# Side-chain replacements in a minibinder against a phage integrase SAM-like domain-containing protein

Target sequence: MEKHLLLSDEEFIKEFENCSLNPEVFSHEAHLRLAWIYLCKYNEAMAYRKTVVNLKAYIKHLGAEGKFNHTLTIASVKAVYHFMQRSQYANFTDFINEFPELKYNLKELLATHYSIDIFNLPEAKTHWLEPDLSAF

Starting minibinder, 69 residues: SAEDAAADAKFDFAGAREEVKKIVKHPKNKEIKAMAQKLLKDWPSLSKTQRRKKFLALEDKLDADNTFN

Folding the sequences together gives this model.
């Protein structure tokens, strides 16, 4: 089972924002939960900012600052938002089960929007690149 | 080993097998899908320790492929 499910939304966000969240808890699904929580609480623009700022702080705290990818982070939040607008549910567990592409196929989904390798391109890591194939 | 026996004792094998089925079904990444297909096929013949270790390797691969940092 996903360890992040042992935390309430409030506990999860508090631990993430103060950088005390155990990295073993912060799985891919937990990253999606983070985006989902911010999109529930804020408008799109603020959700992007909160995710970028707080994720950078978290990975810096872990000594992994070079792992941050700006385009990938924002594109991932945009993908979560896209499916939230189409969801029949208001809780994360049902939401993520309704749209398994997010948990199991996010990288491939995002890659269909770009002709370039946003996962490794240095420019994508430092700033937002607009998709050149299909829009989000 | 004693370490393997302790880890096996607290591992959710039934839940892991159901998760492997989802990893067979949903990903489009051919390497990950093939890993999951092989693990599901081999499952009955694997020891508990082999099931756990191969599942964790599959999950690590899926996480590395999908996680945004």
């Amino acid at each position: 089972m996903e360890k992040h499910l042992l935390l309430s939304d409030e506990e999860f966000i508090k631990e993430f924002e103060n950088c005390s969240l155990n990295p073993e808890v912060f799985s891919h699904e937990a990253h999606l939960r983070l985006a989902w929580i911010y999109l529930c609480k804020y408008n799109e623009a603020m959700a992007y900012r909160k995710t970028v700022v707080n994720l950078k702080a978290y990975i810096k705290h872990l000594g992994a600052e070079g792992k941050f990818n700006h385009t990938l982070t924002i594109a991932s939040v945009k993908a979560v938002y896209h499916f939230m607008q189409r969801s029949q549910y208001a809780n994360f567990t049902d939401f993520i089960n309704e749209f398994p592409e997010l948990k199991y196929n996010l990288k491939e989904l995002l890659a269909t929007h770009y002709s370039i390798d946003i996962f490794n391109l240095p420019e994508a890591k430092t700033h937002w690149l607009e998709p050149d194939l299909s829009a989000f | 080993s004693a370490e393997d026996a302790a880890a096996d004792a607290k591992f959710d094998f039934a839940g892991a097998r159901e998760e492997v089925k989802k990893i067979v079904k949903h990903p489009k990444n051919k390497e990950i899908k093939a890993m999951a297909q092989k693990l599901l096929k081999d499952w009955p013949s694997l020891s508990k320790t082999q099931r756990r270790k191969k599942f964790l390797a599959l999950e690590d691969k899926l996480d590395a492929d999908n996680t945004f940092n």

The target is a phage integrase SAM-like domain-containing protein, and the site has two mostly helical parts. Binder helices 2 and 4 gather around target Y104, between target K103 and K107. The binder's C-terminal tail reaches a patch formed by target H28, H31, L55, L72, T73 and S76. All structures and outcomes here are computed predictions, with nothing measured at the bench.

## Trial 1: K22N, P27S, N69Q

Relative to the starting design, K22N with P27S and N69Q is predicted to benefit binding. The longer binder Q69 leaves target K67 to lie against L55 and I59, and forms a backbone-to-backbone hydrogen bond with target N69. Binder N22 stays on target Y104, while S27 only grazes the target. The reseated tail is a plausible cause, though no replacement is isolated. All three enter the working design.

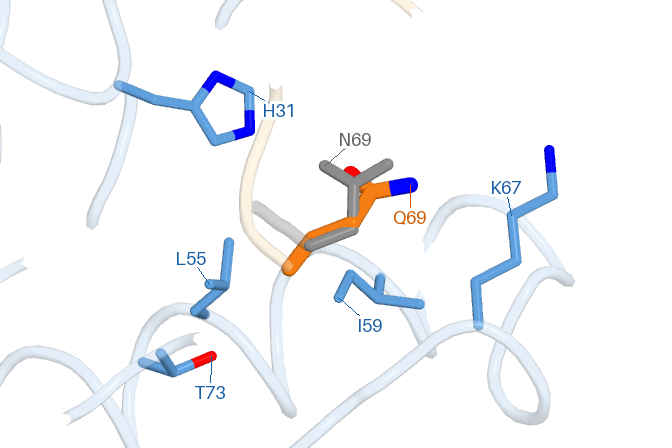
Binder N69Q, old side chain gray and new orange, with target H31, L55, I59 and K67 in blue. The close-ups each come from a single predicted structure, whose polar contacts are dashed; the text counts only contacts that most of the models share.

## Trial 2: F68H

Consider F68H. It is predicted to hurt binding. In the tail, binder F68 nestles among target H31, L55, L72, T73 and S76, whereas histidine finds no lasting contact. Binder N66 also loses hydrogen bonds to target H28 and K107. A smaller, polar ring probably suits this leucine-lined pocket poorly, and F68 stays.

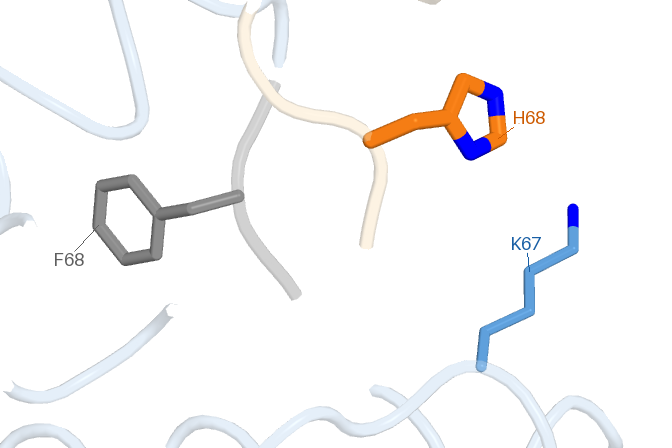
Binder F68H near target K67, with the old binder overlaid on the new pose.

## Trial 3: S27E

Versus the working design, S27E is predicted to bind far worse. This binder loop serine only brushes target Y104 and N105, yet with glutamate the binder cannot be placed reliably. Repulsion from nearby target E108 is conceivable, but there are no contacts to explain the result. Serine is kept.

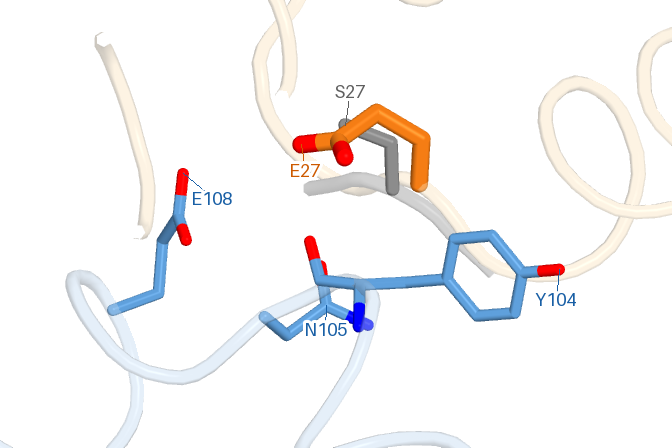
Binder S27E with target Y104, N105 and E108.

## Trial 4: F68S

F68S is expected to be detrimental to binding relative to the working design. Serine merely skims target K67, N69 and L72, apparently too small to fill the phenylalanine's pocket. Binder D65 also loses its salt bridge to target K107, and binder Q69 its backbone bond to target N69. The replacement is dropped.

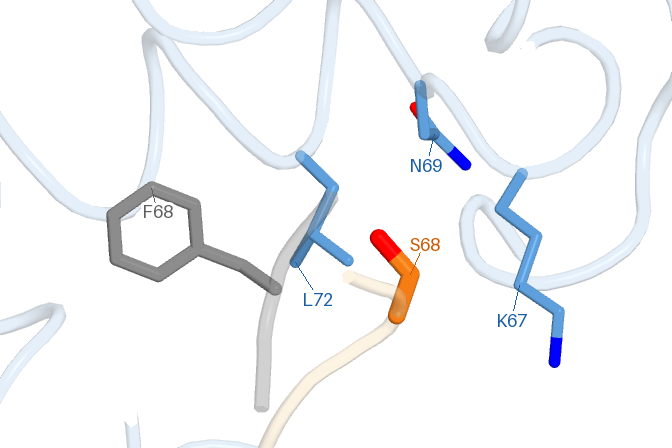
Binder F68S near target K67, N69 and L72, with the old binder overlaid on the new pose.

## Trial 5: H26Y, D63N

Take H26Y with D63N. The pair helps predicted binding. On binder helix 2, tyrosine rests against target P100 and Y104 as histidine does. On helix 4, N63 keeps the hydrogen bond to the backbone of target H28. Unchanged partners leave the gain unexplained, although a larger ring or a neutral amide might bury more favorably. Both replacements carry forward.

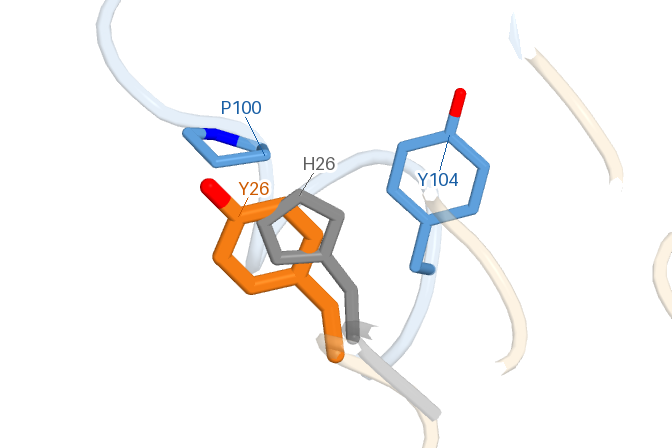
Binder H26Y with target P100 and Y104.

## Trial 6: N22D, D65P

Against the working design, N22D with D65P gives far worse modelled binding. Binder D22 still touches target Y104 but lacks the hydrogen bond that N22 now makes to it. Binder P65 leans on target K107 without a salt bridge. Proline has no backbone NH and may distort helix 4, though either replacement could be responsible. Neither is kept.

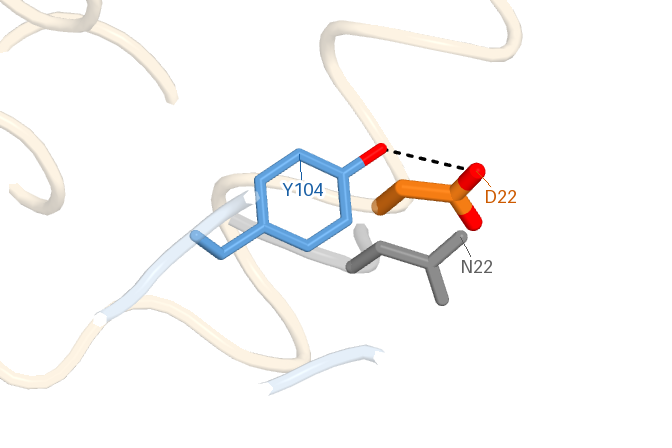
Binder N22D with target Y104.

## Trial 7: F68W, Q69F

F68W with Q69F is predicted to be strongly detrimental relative to the working design. Binder W68 reaches target L32 and L106, but gives up L55 and the backbone hydrogen bond to H31. Binder F69 touches target H31, I59 and L62 while losing glutamine's hydrogen bonds to target H31 and N69. The combined bulk may unseat the tail, and the pair is discarded.

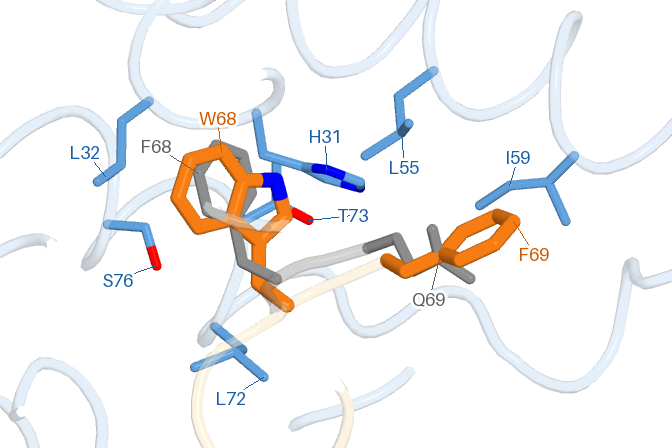
Binder F68W and Q69F among target H31, L32, L55, I59 and L72.

## Trial 8: N66Q, T67Y

Now for N66Q with T67Y. Together they greatly hurt predicted binding. Binder Q66 retains asparagine's hydrogen bonds and spreads along target Y104 to K107, while binder Y67 hydrogen-bonds to target H31 and the F26 backbone. However, binder Q69 loses its hold on target H31 and L55, and binder E19 nears the like-charged target E2. The new contacts seem to displace more useful ones, and both replacements are dropped.

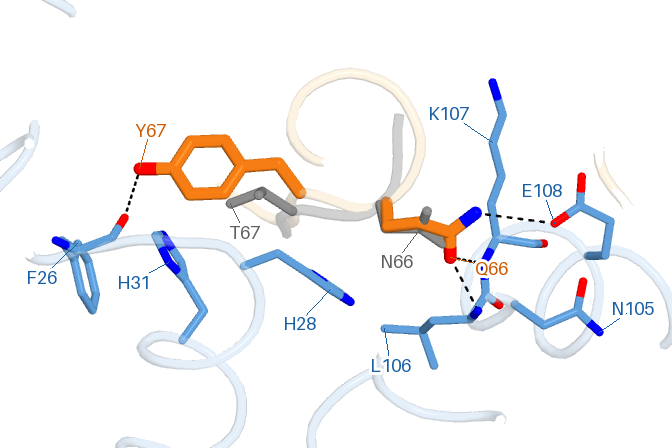
Binder N66Q and T67Y with target F26, H28, H31, L106 and K107.

## Trial 9: Q69Y

Versus the working design, Q69Y is predicted to bind about equally well. Tyrosine keeps the contact with target I59 and the backbone bond to target N69. It trades target L55 and a hydrogen bond to H31 for packing against target H31 and K67 and a backbone bond to T73. These exchanges may roughly cancel, and Q69 stays.

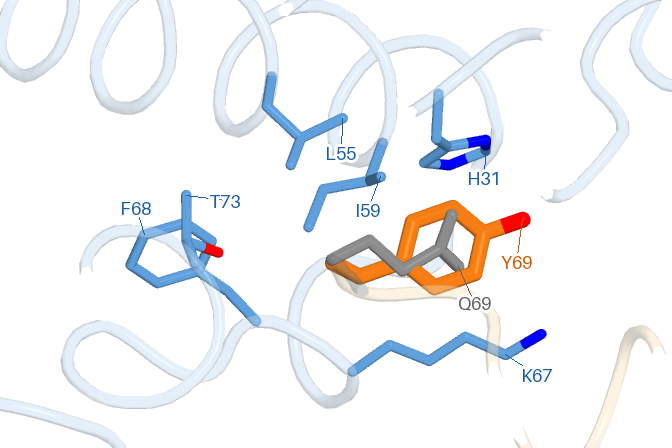
Binder Q69Y with target H31, L55, I59, K67 and T73.

## Trial 10: Y26F, F68L, Q69E

Relative to the working design, Y26F with F68L and Q69E is expected to be highly detrimental to binding. The original residues engage both the target Y104 region and the pocket by H31, but the variant has no dependable placement. It removes a hydroxyl, shrinks the pocket residue and adds a charge, and contacts cannot say which matters. None carries forward.

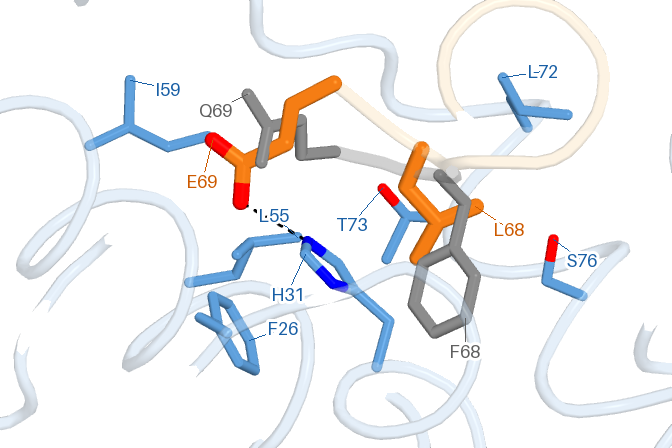
Binder F68L and Q69E with target H31, L55, I59 and L72.

## Trial 11: E19Q, N63T, F68W

Consider E19Q, N63T and F68W together. They sharply reduce predicted binding. Neutral binder Q19 loses glutamate's salt bridge to target K103 and hydrogen bond to Y104. Binder T63, N66 and T67 each lose an interaction with target H28. Binder W68 remains in the pocket, reaching target L32 and V77 but leaving L55. Both parts of the site appear loosened, and the set is rejected.

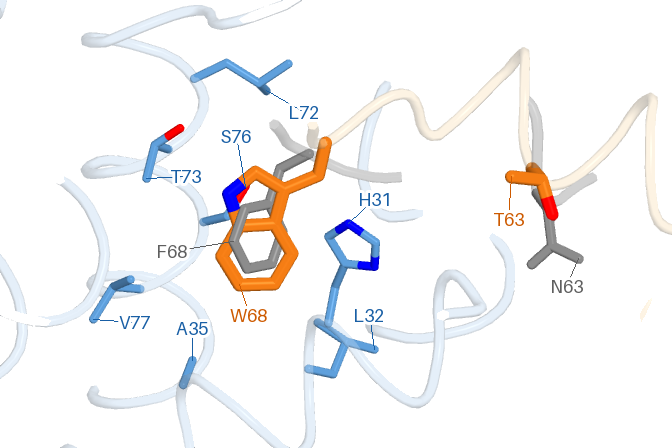
Binder F68W and N63T with target H31, L32, L72, S76 and V77.

## Trial 12: N22D, I23M, T67S

Compared with the working design, N22D with I23M and T67S is modelled to bind worse. Binder D22 and M23 still touch target Y104, but the hydrogen bond from position 22 disappears. Binder S67 gains a bond to the target H28 backbone and loses contact with H31, perhaps for want of threonine's methyl group. The effects cannot be separated, and the working design stands.

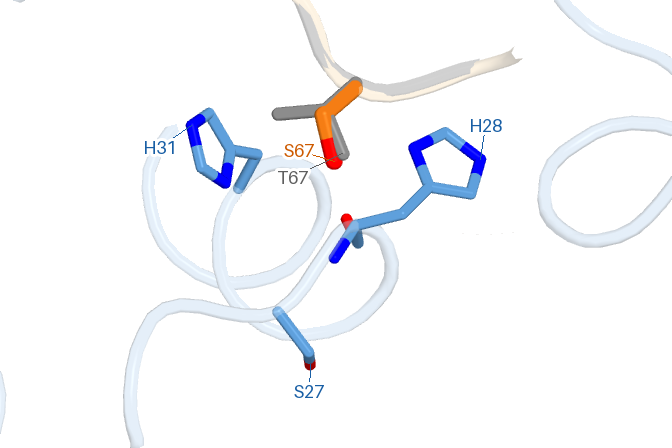
Binder T67S with target S27, H28 and H31.

## Trial 13: E19Y, F68T

E19Y with F68T is predicted to be very detrimental relative to the working design. Binder Y19 lies against target M1, K103 and Y104 without glutamate's salt bridge or hydrogen bond. Binder T68 sits by target H28 and H31, away from the pocket leucines, and binder N63 and N66 lose their bonds to target H28. Lost charge pairing and a shifted tail may both contribute. Neither replacement is retained.

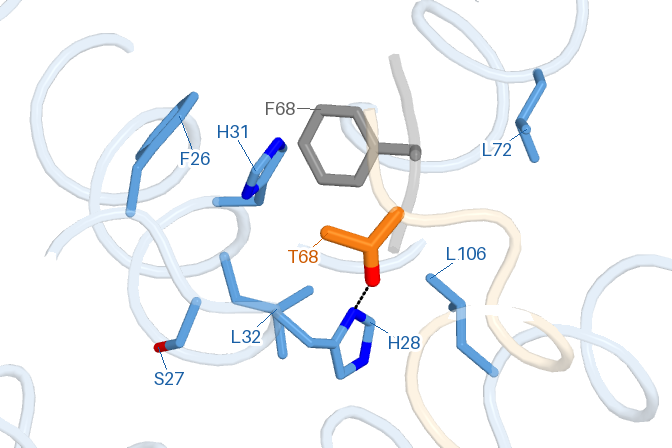
Binder F68T with target H28, H31, L32 and L72.

## Trial 14: D65Y

Take D65Y. It is predicted to help binding. On binder helix 4, the salt bridge to target K107 gives way to a ring lying against K107 and E108, with a hydrogen bond to E108. Binder K28 gains a salt bridge to target E101, and binder Y26 and N66 gain hydrogen bonds to target N105 and Y104 respectively, though binder N22 loses its own to Y104. Tyrosine plausibly suits these long charged side chains by covering their carbon stems while offering a polar tip. Y65 joins the working design.

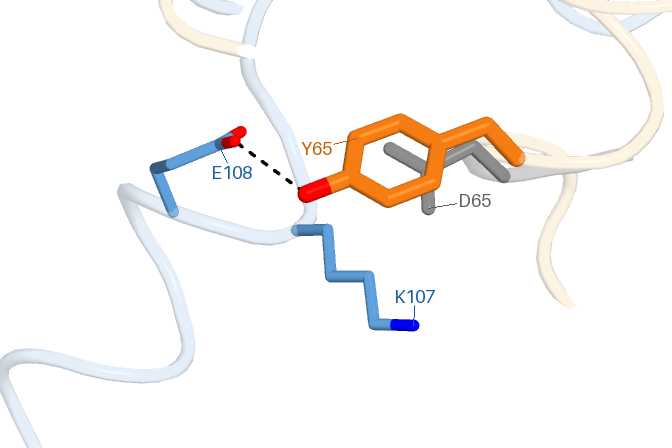
Binder D65Y with target K107 and E108.

## Trial 15: F68R

Versus the working design, F68R is computed to bind far worse. Arginine touches target H28 and H31, abandoning phenylalanine's contacts with L32, L55, L72, T73 and S76. Binder N66 and Q69 lose hydrogen bonds as well. Burying a charge among leucines is probably too costly, and F68 remains.

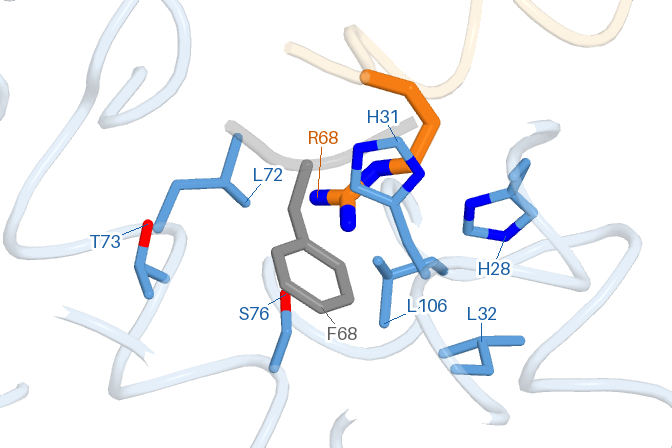
Binder F68R with target H28, H31, L32, L72 and S76.

## Trial 16: E19D, I23V, L62V

Relative to the working design, E19D with I23V and L62V is expected to be severely detrimental to binding. Each shortens a binder side chain around target Y104. V23 still reaches that ring, but D19 and V62 hardly do, and the salt bridge to target K103 is gone despite the conserved charge. Binder K28 also loses its salt bridge to target E101. Reach seems to matter here, and the set is dropped.

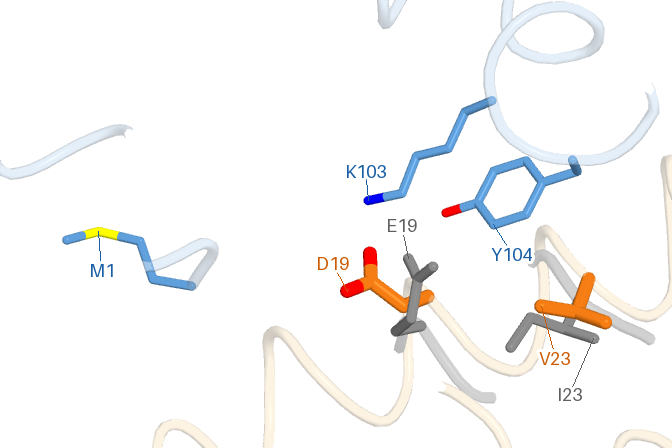
Binder E19D and I23V with target M1, K103 and Y104.

## The resulting design

The best design carries K22N, H26Y, P27S, D63N, D65Y and N69Q. It is predicted to bind far better than the start, with a confidently modelled interface.

Final sequence: SAEDAAADAKFDFAGAREEVKNIVKYSKNKEIKAMAQKLLKDWPSLSKTQRRKKFLALEDKLNAYNTFQ

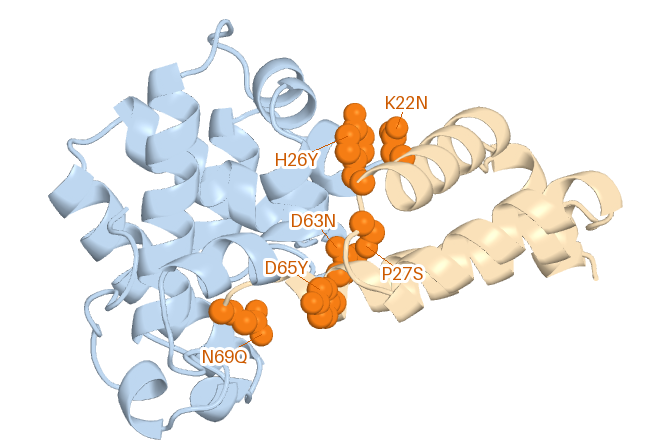
The final complex, target pale blue and binder pale orange, with side chains that differ from the start as orange spheres.

## What this target wants from a binder

In the pocket lined by target H31, L32, L55 and L72, the predictions favor phenylalanine at binder position 68. Histidine, serine and arginine each do worse alone, while tryptophan, leucine and threonine appear only in unfavorable combinations. Binder position 69 accepts glutamine or tyrosine, both preserving the backbone bond to target N69. Compact, polar binder N63, N66 and T67 hold the region around target H28.

Around target Y104, the predictions favor a glutamate at binder position 19 that reaches target K103, with binder N22, I23, Y26 and L62 enclosing the ring. Binder K28 supplies a positive partner for target E101, and tyrosine at binder position 65 is preferred to aspartate against target K107 and E108.

The clearest things to avoid are a polar or charged residue at binder position 68 and glutamate at 27. Combined replacements also argue, less directly, against aspartate at 22, proline at 65, extra bulk at 66 and 67, and shorter side chains around target Y104.